Sequence variants of a nanobody against a Eubacteriales acylphosphatase

The target was an acylphosphatase from Eubacteriales, with the sequence: MNRYFIKVYGRVQGVGFRFNTEYLADHFSLTGWVKNCDDGTVEIEAQGQEDDIEAFKIKIQQGNRFIKVKDVYLKKIDVLYEEKSFRIIY

The starting binder was a nanobody (VHH), numbered sequentially along its chain: EVQLVESGGGLVQPGRSLTLSCAASGFTVWDSWMGWYRQAPGKQRELVAAIFDEVLYYADSVKGRFTISRDNAKNSIYLQMNSLRPEDTALYYCARFSEGSDDEIDVWGQGTQVTVSS

A model of the two together, with the target as the first chain:
């Protein structure tokens, strides 16, 4: 069980990236949250099994015809106990 | 020429199921984010579910009870609503998101009424 802070750069706001992120997090059984930031980036905290987080990180960078991820910053952070869902926050 | 036409609304008892349909014309549904919104009396219109490619989104209030789907051959989207509750009573709209957008709508349907009541 690990938790990561992830900051995502690129064409990632207003293009369905938060929907995509929540969908993928649920698929990989991760808990946490995703939000748009005022600086044009998207921030994520994701918690789960290390292999699932690695797959999640790879998948969110693939994007689609609207989502274009340029770069990501990733930092391991302390786990939260009793977190049960992944959600979009505003 | 772009149109969305909803159907399948009605009066149902709590706990029952209902399927809404949305037929699109003038564009292809798989090329856009498509969604279902609802507006209950005295409330703002809220996003219920959205679909693009293989990606699905559901509002927390309906997750596990509602399923959005797409039929490319019929150029249509659907909302399967199970375990209906009185708070699901609303006018339901099919919507197409503006190109690439996840929060702007450029096409609305007329709406179909769902009433959940004894």
């Amino acid at each position: 069980m690990n938790r990561y802070f992830i900051k995502v750069y690129g064409r990632v706001q207003g293009v369905g990236f938060r929907f995509n992120t929540e969908y993928l997090a649920d698929h990989f059984s991760l808990t946490g949250w995703v939000k748009n930031c005022d600086d044009g980036t998207v921030e994520i905290e994701a918690q789960g099994q290390e292999d699932d987080i690695e797959a999640f990180k790879i998948k969110i960078q693939q994007g689609n015809r609207f989502i274009k991820v340029k770069d990501v910053y990733l930092k391991k952070i302390d786990v939260l106990y009793e977190e049960k869902s992944f959600r979009i926050i505003y | 020429e772009v149109q969305l036409v909803e159907s399948g609304g009605g009066l149902v008892q709590p706990g029952r199921s209902l399927t809404l349909s949305c037929a699109a014309s003038g564009f292809t549904v798989w090329d856009s984010w498509m969604g279902w919104y609802r507006q209950a009396p005295g409330k703002q219109r809220e996003l219920v579910a959205a679909i693009f490619d293989e990606v699905l989104y559901y509002a927390d209030s309906v997750k596990g009870r509602f399923t959005i789907s797409r039929d490319n051959a019929k150029n249509s989207i659907y909302l399967q609503m199970n375990s209906l509750r009185p708070e699901d009573t609303a006018l339901y709209y099919c919507a197409r998101f503006s190109e690439g957008s996840d929060d702007e709508i450029d096409v609305w349907g007329q709406g179909t009424q769902v009433t959940v009541s004894s």

All structures and changes in binding described here were predicted by computation, and none was measured.

The first variant carried Asp103Glu in CDR3 and was expected to enhance affinity. Asp103 had made no stable contact with the target, whereas Glu103 formed a salt bridge with target Arg18. The extra methylene group probably gave the same negative charge enough reach to meet the arginine. This variant became the baseline.

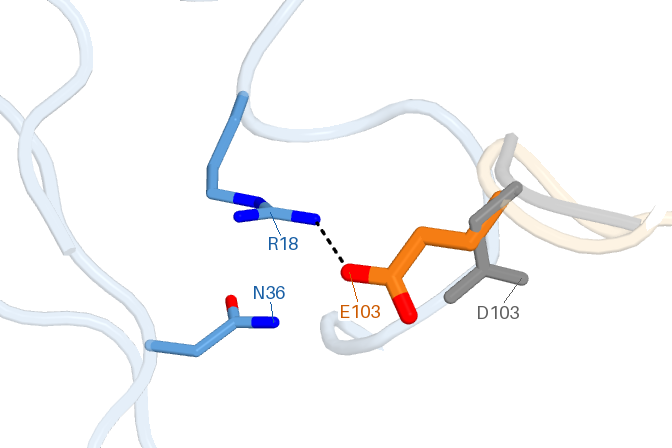
Asp103Glu beside target Arg18 and Asn36, with the old side chain in gray, the new one in orange and target residues in blue. These views use one predicted model apiece and draw its polar contacts as dashes; the description keeps to bonds found in a majority of the models.

Phe52Leu and Tyr57His, made together in CDR2, were favored by the calculation. Leu52 lay against target Phe66, as the phenylalanine had. Tyr57 had rested on target Phe19, Glu22 and Ile88; the smaller His57 kept Phe19, gave up Ile88 and hydrogen-bonded to Glu22. Nearby, target Arg65 gained a salt bridge with binder Asp53, and its backbone hydrogen bond moved from binder Asp31 to Trp30. The new polar contacts may explain the gain, although neither edit could be credited alone. Both were carried forward.

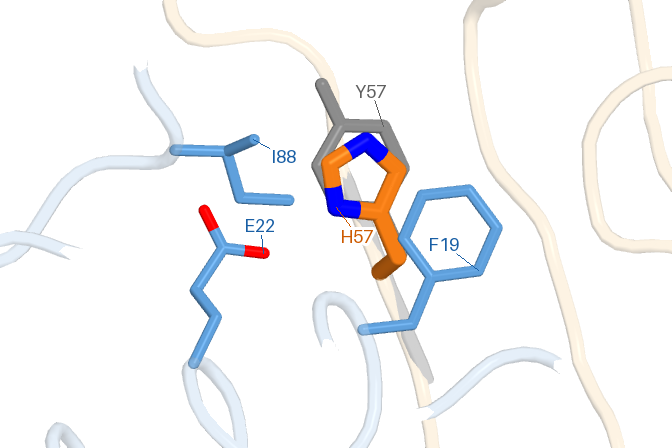
Tyr57His with target Phe19, Glu22 and Ile88.

Combining Val55Trp in CDR2 with Gly100Ala in CDR3 was predicted to be very harmful. In the baseline, Val55 sat against the helical target residues Asn20 and Tyr23, while Gly100 grazed target Gly14, Val15, Gly16 and Phe66. The variant could not be placed reliably on the target, so there were no new contacts to interpret, and this pair alone did not show which edit was responsible. Neither was kept.

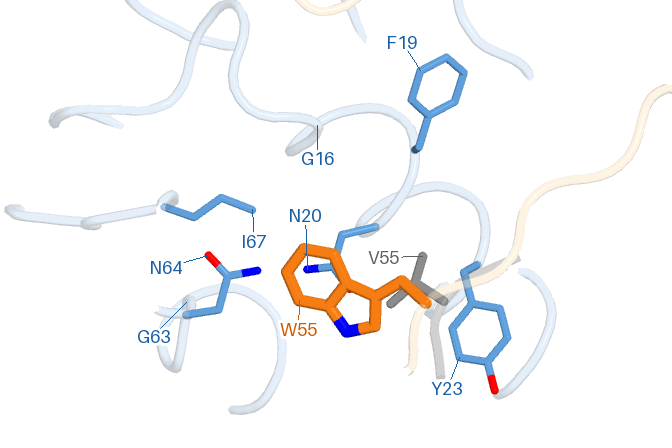
Val55Trp among target residues including Phe19, Asn20, Tyr23 and Asn64.

The single edit Gly100Trp was expected to reduce affinity sharply. The glycine's light contact with the target loops gave way to a complex with no dependable arrangement. Glycine takes up little room and permits backbone angles that other residues resist, and either property could have mattered to CDR3 here.

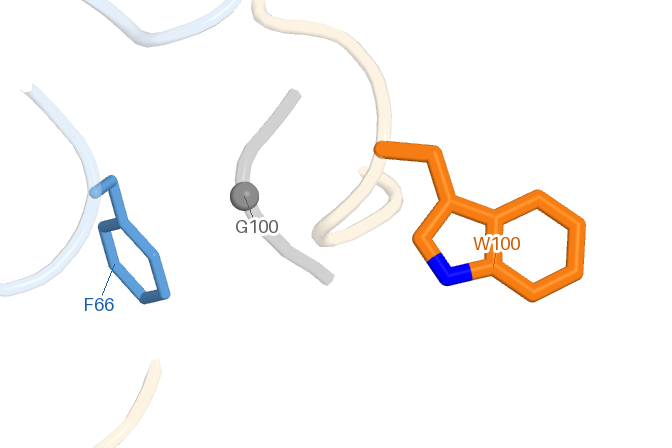
Gly100Trp near target Phe66, with the variant laid onto the earlier design's pose.

The calculation disfavored the CDR3 pair Gly100Phe and Asp102Met. Phe100 only brushed target Arg11 and Gly14. Asp102 had been closely engaged, lying against target Gly14, Val15, Gly16 and Phe19, with a main-chain hydrogen bond to Gly14, a hydrogen bond to the Gly16 backbone and a salt bridge to Arg18. Met102 preserved the packing and the Gly14 bond but lost the other polar contacts, and binder Glu103 also parted from Arg18. New packing of binder Trp33 on target Phe66 and binder Ala50 on target Phe19 apparently did not compensate, though the cost could not be divided between the edits.

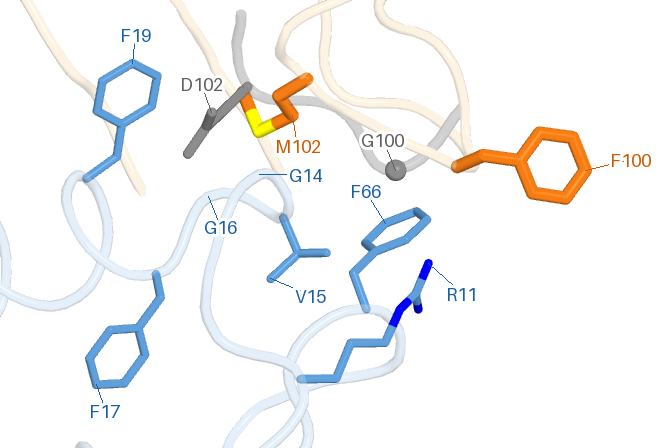
Gly100Phe and Asp102Met with target Arg11, Gly14 to Phe17, Phe19 and Phe66.

His57Ala in CDR2 together with Asp102His in CDR3 was expected to hurt greatly. No trustworthy model of the complex emerged. The edits removed the imidazole that had met target Phe19 and Glu22 and the carboxylate that had engaged target Gly16 and Arg18, so they may have loosened both binder loops at once.

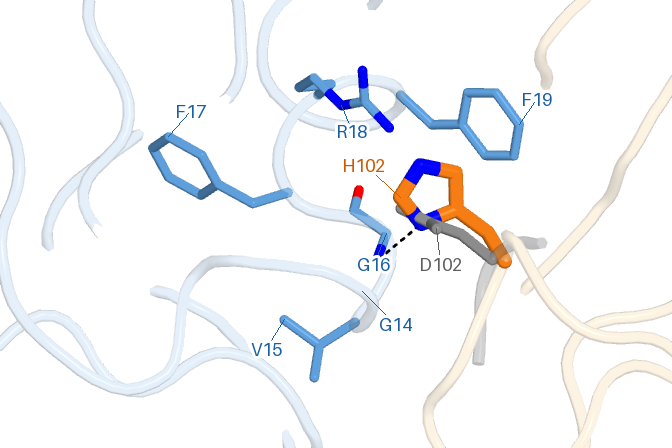
Asp102His beside the target segment from Gly14 to Phe19.

Asp53Gln, in CDR2, was strongly disfavored by the calculation. The aspartate had formed a salt bridge with target Arg65, but the neutral glutamine found no lasting partner. Binder Leu52 also came away from target Phe66, and the backbone hydrogen bond to Arg65 shifted from binder Trp30 back to Asp31. The charge pair therefore seemed to help hold CDR2 against this target loop, and Asp53 was retained.

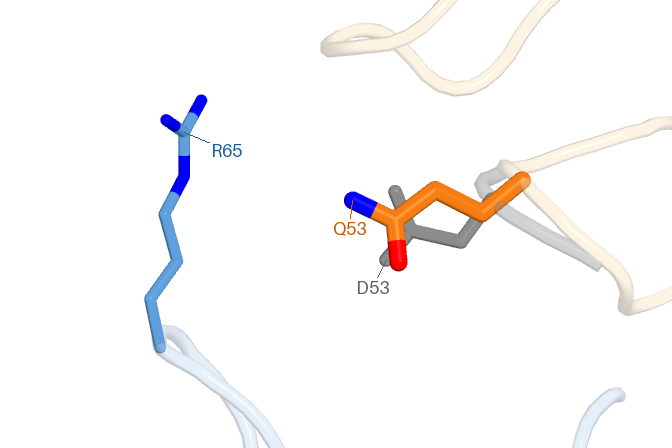
Asp53Gln with target Arg65.

The next variant, Gly100Tyr, was predicted to be very harmful. Of the target residues that the glycine had skimmed, the tyrosine stayed in faint contact only with Gly14. Binder Asp102 lost its packing against target Phe19, although binder Asp31 gained a salt bridge to target Arg65. The ring appeared to disturb the seating of CDR3 without finding a useful surface of its own.

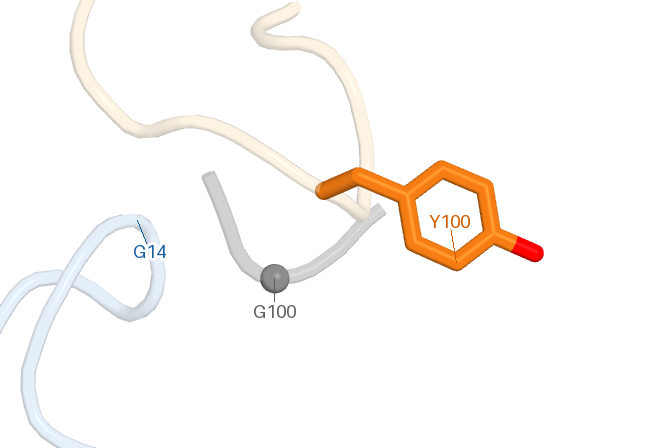
Gly100Tyr near target Gly14, with the old binder laid onto the new pose.

Made alone, Val55Trp was expected to reduce affinity greatly. The valine's fit against target Asn20 and Tyr23 was replaced by no reliable binding geometry, suggesting that an indole was too large for this spot on the helix. This edit was thus sufficient for a loss like that of its earlier pairing with Gly100Ala, leaving the effect of the alanine unknown.

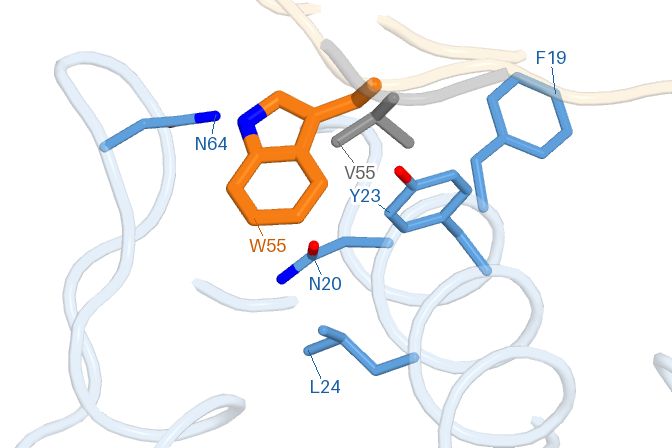
Val55Trp with target Phe19, Asn20, Tyr23, Leu24 and Asn64.

Asp102Thr was predicted to be harmless, leaving affinity about unchanged. Threonine kept the main-chain bond to target Gly14, the hydrogen bond to the Gly16 backbone and the packing against Gly16 and Phe19. It no longer packed against Gly14 or Val15, and neither it nor binder Glu103 formed a salt bridge with target Arg18. Meanwhile binder Trp33, Ala50 and Glu103 gained packing against target Phe66, Phe19 and Gly14, respectively. A short side chain able to bond to the target backbone thus seemed more important here than charge, although the added packing may have offset the lost salt bridges. The baseline kept Asp102.

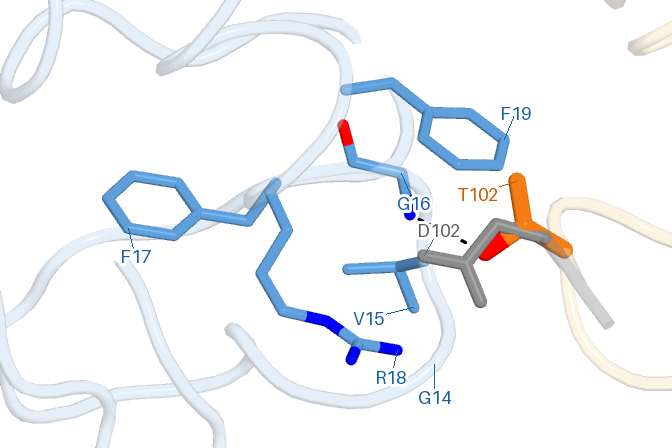
Asp102Thr alongside target residues Gly14 to Phe19.

In CDR1, Ser32Gln was expected to help. Serine and glutamine alike made only glancing contact with target Arg65, so the side chain's own contacts did not explain the gain. The neighboring binder Asp31, however, recovered its backbone hydrogen bond to Arg65 while Trp30 kept its own, which suggested an indirect effect on the shape of the loop. This variant became the new baseline.

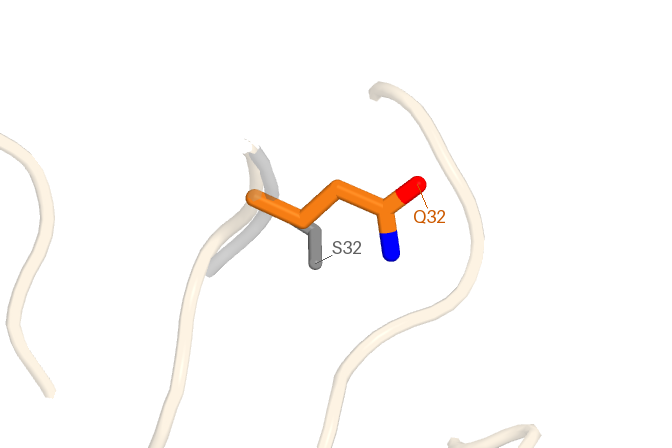
Ser32Gln, with no target residue close enough to be drawn.

The CDR2 edits Asp53Gln and Val55Leu were together heavily disfavored by the calculation. Where the baseline had Asp53 paired with target Arg65 and Val55 seated on target Asn20 and Tyr23, the variant had no well-defined position on the target. Because Asp53Gln had already been very costly alone, the result said little about leucine at position 55.

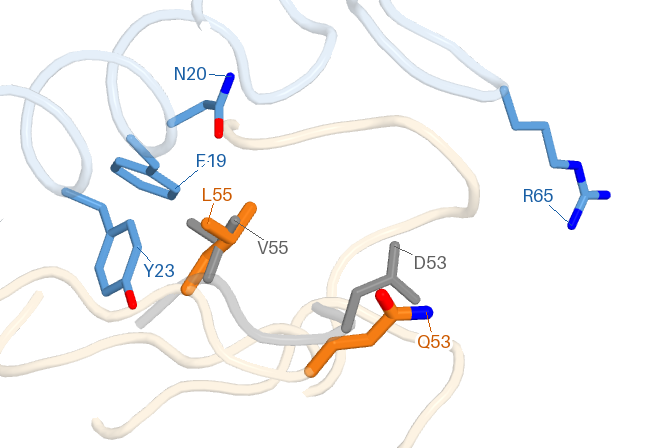
Asp53Gln and Val55Leu with target Phe19, Asn20, Tyr23 and Arg65.

Asp102Pro was expected to reduce affinity substantially. Proline still lay against target Val15, Gly16 and Phe19, but the hydrogen bonds to Gly14 and Gly16 and the salt bridge from this position to Arg18 were gone. Proline has neither a backbone NH nor a polar side chain, and packing alone appeared insufficient against this target loop.

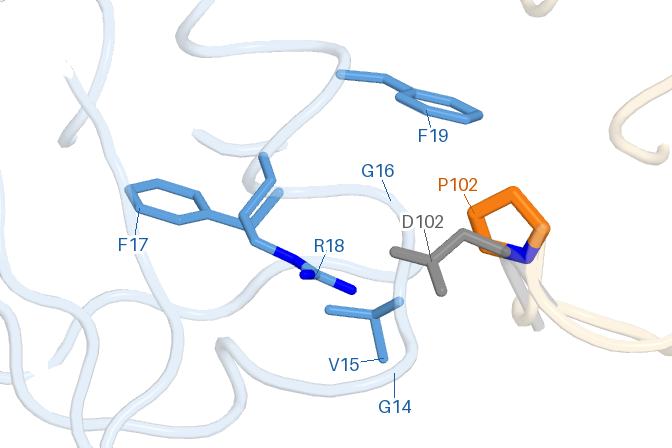
Asp102Pro next to the target stretch from Gly14 to Phe19.

Leu52Ile, an exchange of isomers in CDR2, was predicted to be harmful. Leucine had contacted target Phe66, whereas isoleucine met Phe19 instead, which binder Val55 now also touched. Binder Trp33 left target Gly16 for Val15 and Phe66, and binder Trp30 and Asp31 lost their backbone hydrogen bonds to target Arg65. Moving the side-chain branch closer to the backbone seemed to rearrange the hydrophobic contacts at the expense of CDR1. Leu52 stayed in the baseline.

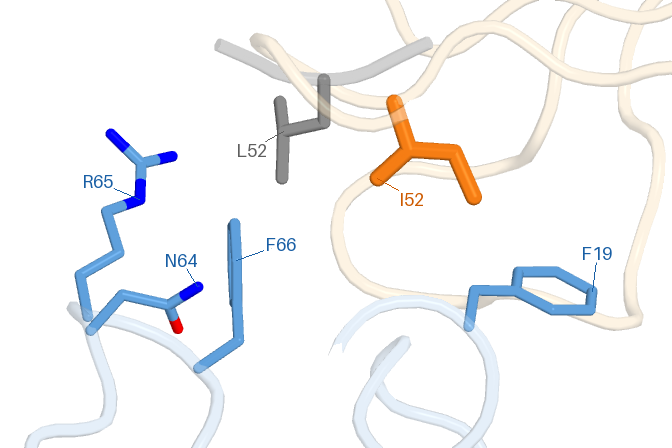
Leu52Ile with target Phe19, Asn64, Arg65 and Phe66.

Ala50Tyr, also in CDR2, was expected to hurt severely. Alanine had scarcely reached target Phe19, and tyrosine packed directly against it, but binder Trp33 and the framework residue Leu47 lost their own contacts with that ring. The backbone bond from binder Trp30 to target Arg65 also disappeared. Although Trp33 picked up target Val15 and Phe66, and binder Glu99 also met Phe66, the tyrosine probably displaced better packing than it supplied.

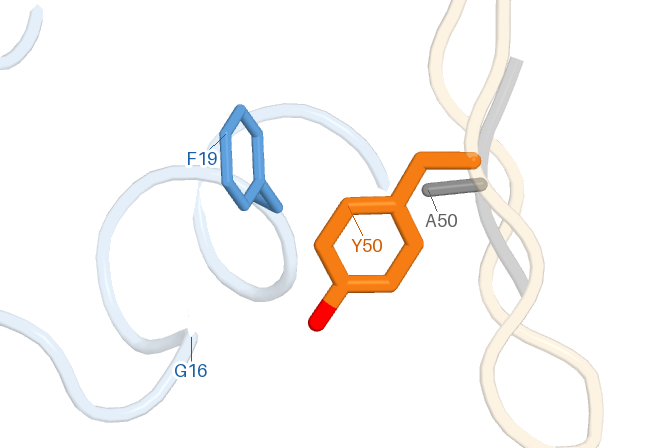
Ala50Tyr with target Gly16 and Phe19.

The calculation strongly disfavored Asp102Gln. Glutamine retained the main-chain bond to target Gly14 and lay against Gly14, Gly16 and Phe19, but it lost the Val15 contact, the Arg18 salt bridge and the hydrogen bond to the Gly16 backbone. Threonine had given up the first two of these without a predicted penalty, which pointed to the Gly16 bond as the important difference. Glutamine is polar but was perhaps too long to make it.

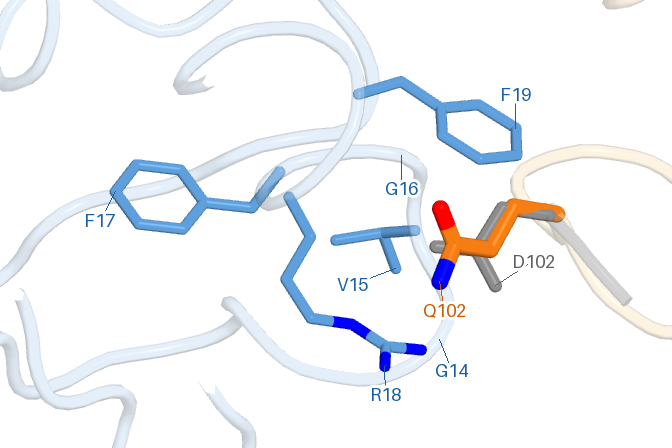
Asp102Gln with target residues Gly14 to Phe19.

Gly100Pro was predicted to be very harmful. Proline packed against target Val15 and Phe66, which the glycine had only grazed along with Gly14, and binder Trp33 and Glu99 also gained contact with Phe66. These added contacts did not account for the loss. Taken with the aromatic replacements, the result suggested that CDR3 needed the small size or backbone freedom of glycine.

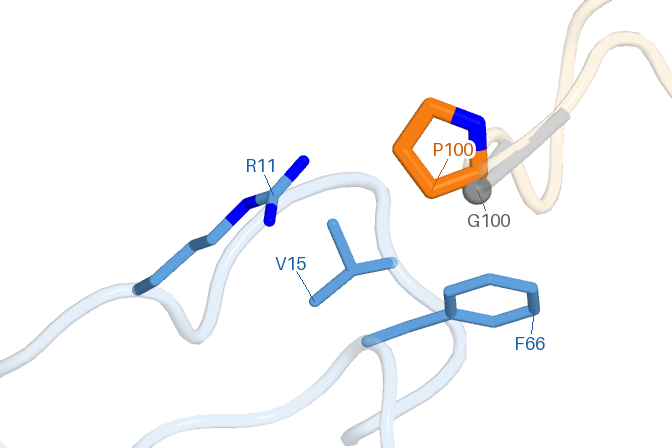
Gly100Pro with target Arg11, Val15 and Phe66.

The best design overall carried Ser32Gln, Phe52Leu, Tyr57His and Asp103Glu. It was predicted to bind far better than the starting nanobody, and its interface was modelled with confidence. Its sequence was: EVQLVESGGGLVQPGRSLTLSCAASGFTVWDQWMGWYRQAPGKQRELVAAILDEVLHYADSVKGRFTISRDNAKNSIYLQMNSLRPEDTALYYCARFSEGSDEEIDVWGQGTQVTVSS

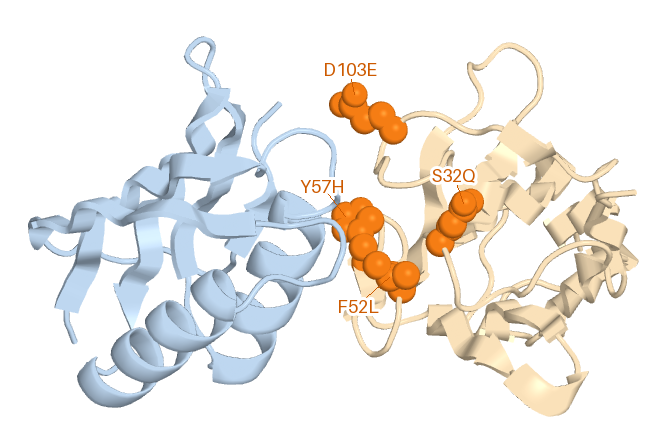
The whole final complex, with the target in pale blue, the binder in pale orange and the side chains that differ from the start as orange spheres.

The predictions favored a binder that surrounded target Phe19 with Trp33, Leu47, His57 and residue 102, with a small alanine at position 50 leaving room for that packing. Along the same target helix, binder Val55 lay against Asn20 and Tyr23, binder Leu56 and the Glu54 backbone also engaged Tyr23, and binder His57 hydrogen-bonded to Glu22. At the target loop from Gly14 to Gly16, the calculation preferred a short hydrogen-bonding side chain at binder position 102, either aspartate or threonine. Beside Asp102 it preferred a glutamate at 103, long enough to reach target Arg18. At target Arg65 and Phe66, it favored an acidic residue at binder position 53, leucine over isoleucine at 52, and glutamine at 32, with the backbones of Trp30 and Asp31 bonded to the arginine.

The predictions argued against aromatic residues or proline in place of binder Gly100, large rings at positions 50 and 55, removal of the charge at 53, and replacements at 102 that gave up the hydrogen bond to target Gly16. Added packing was generally not favored when it came at the cost of these polar contacts or of the existing fit around target Phe19.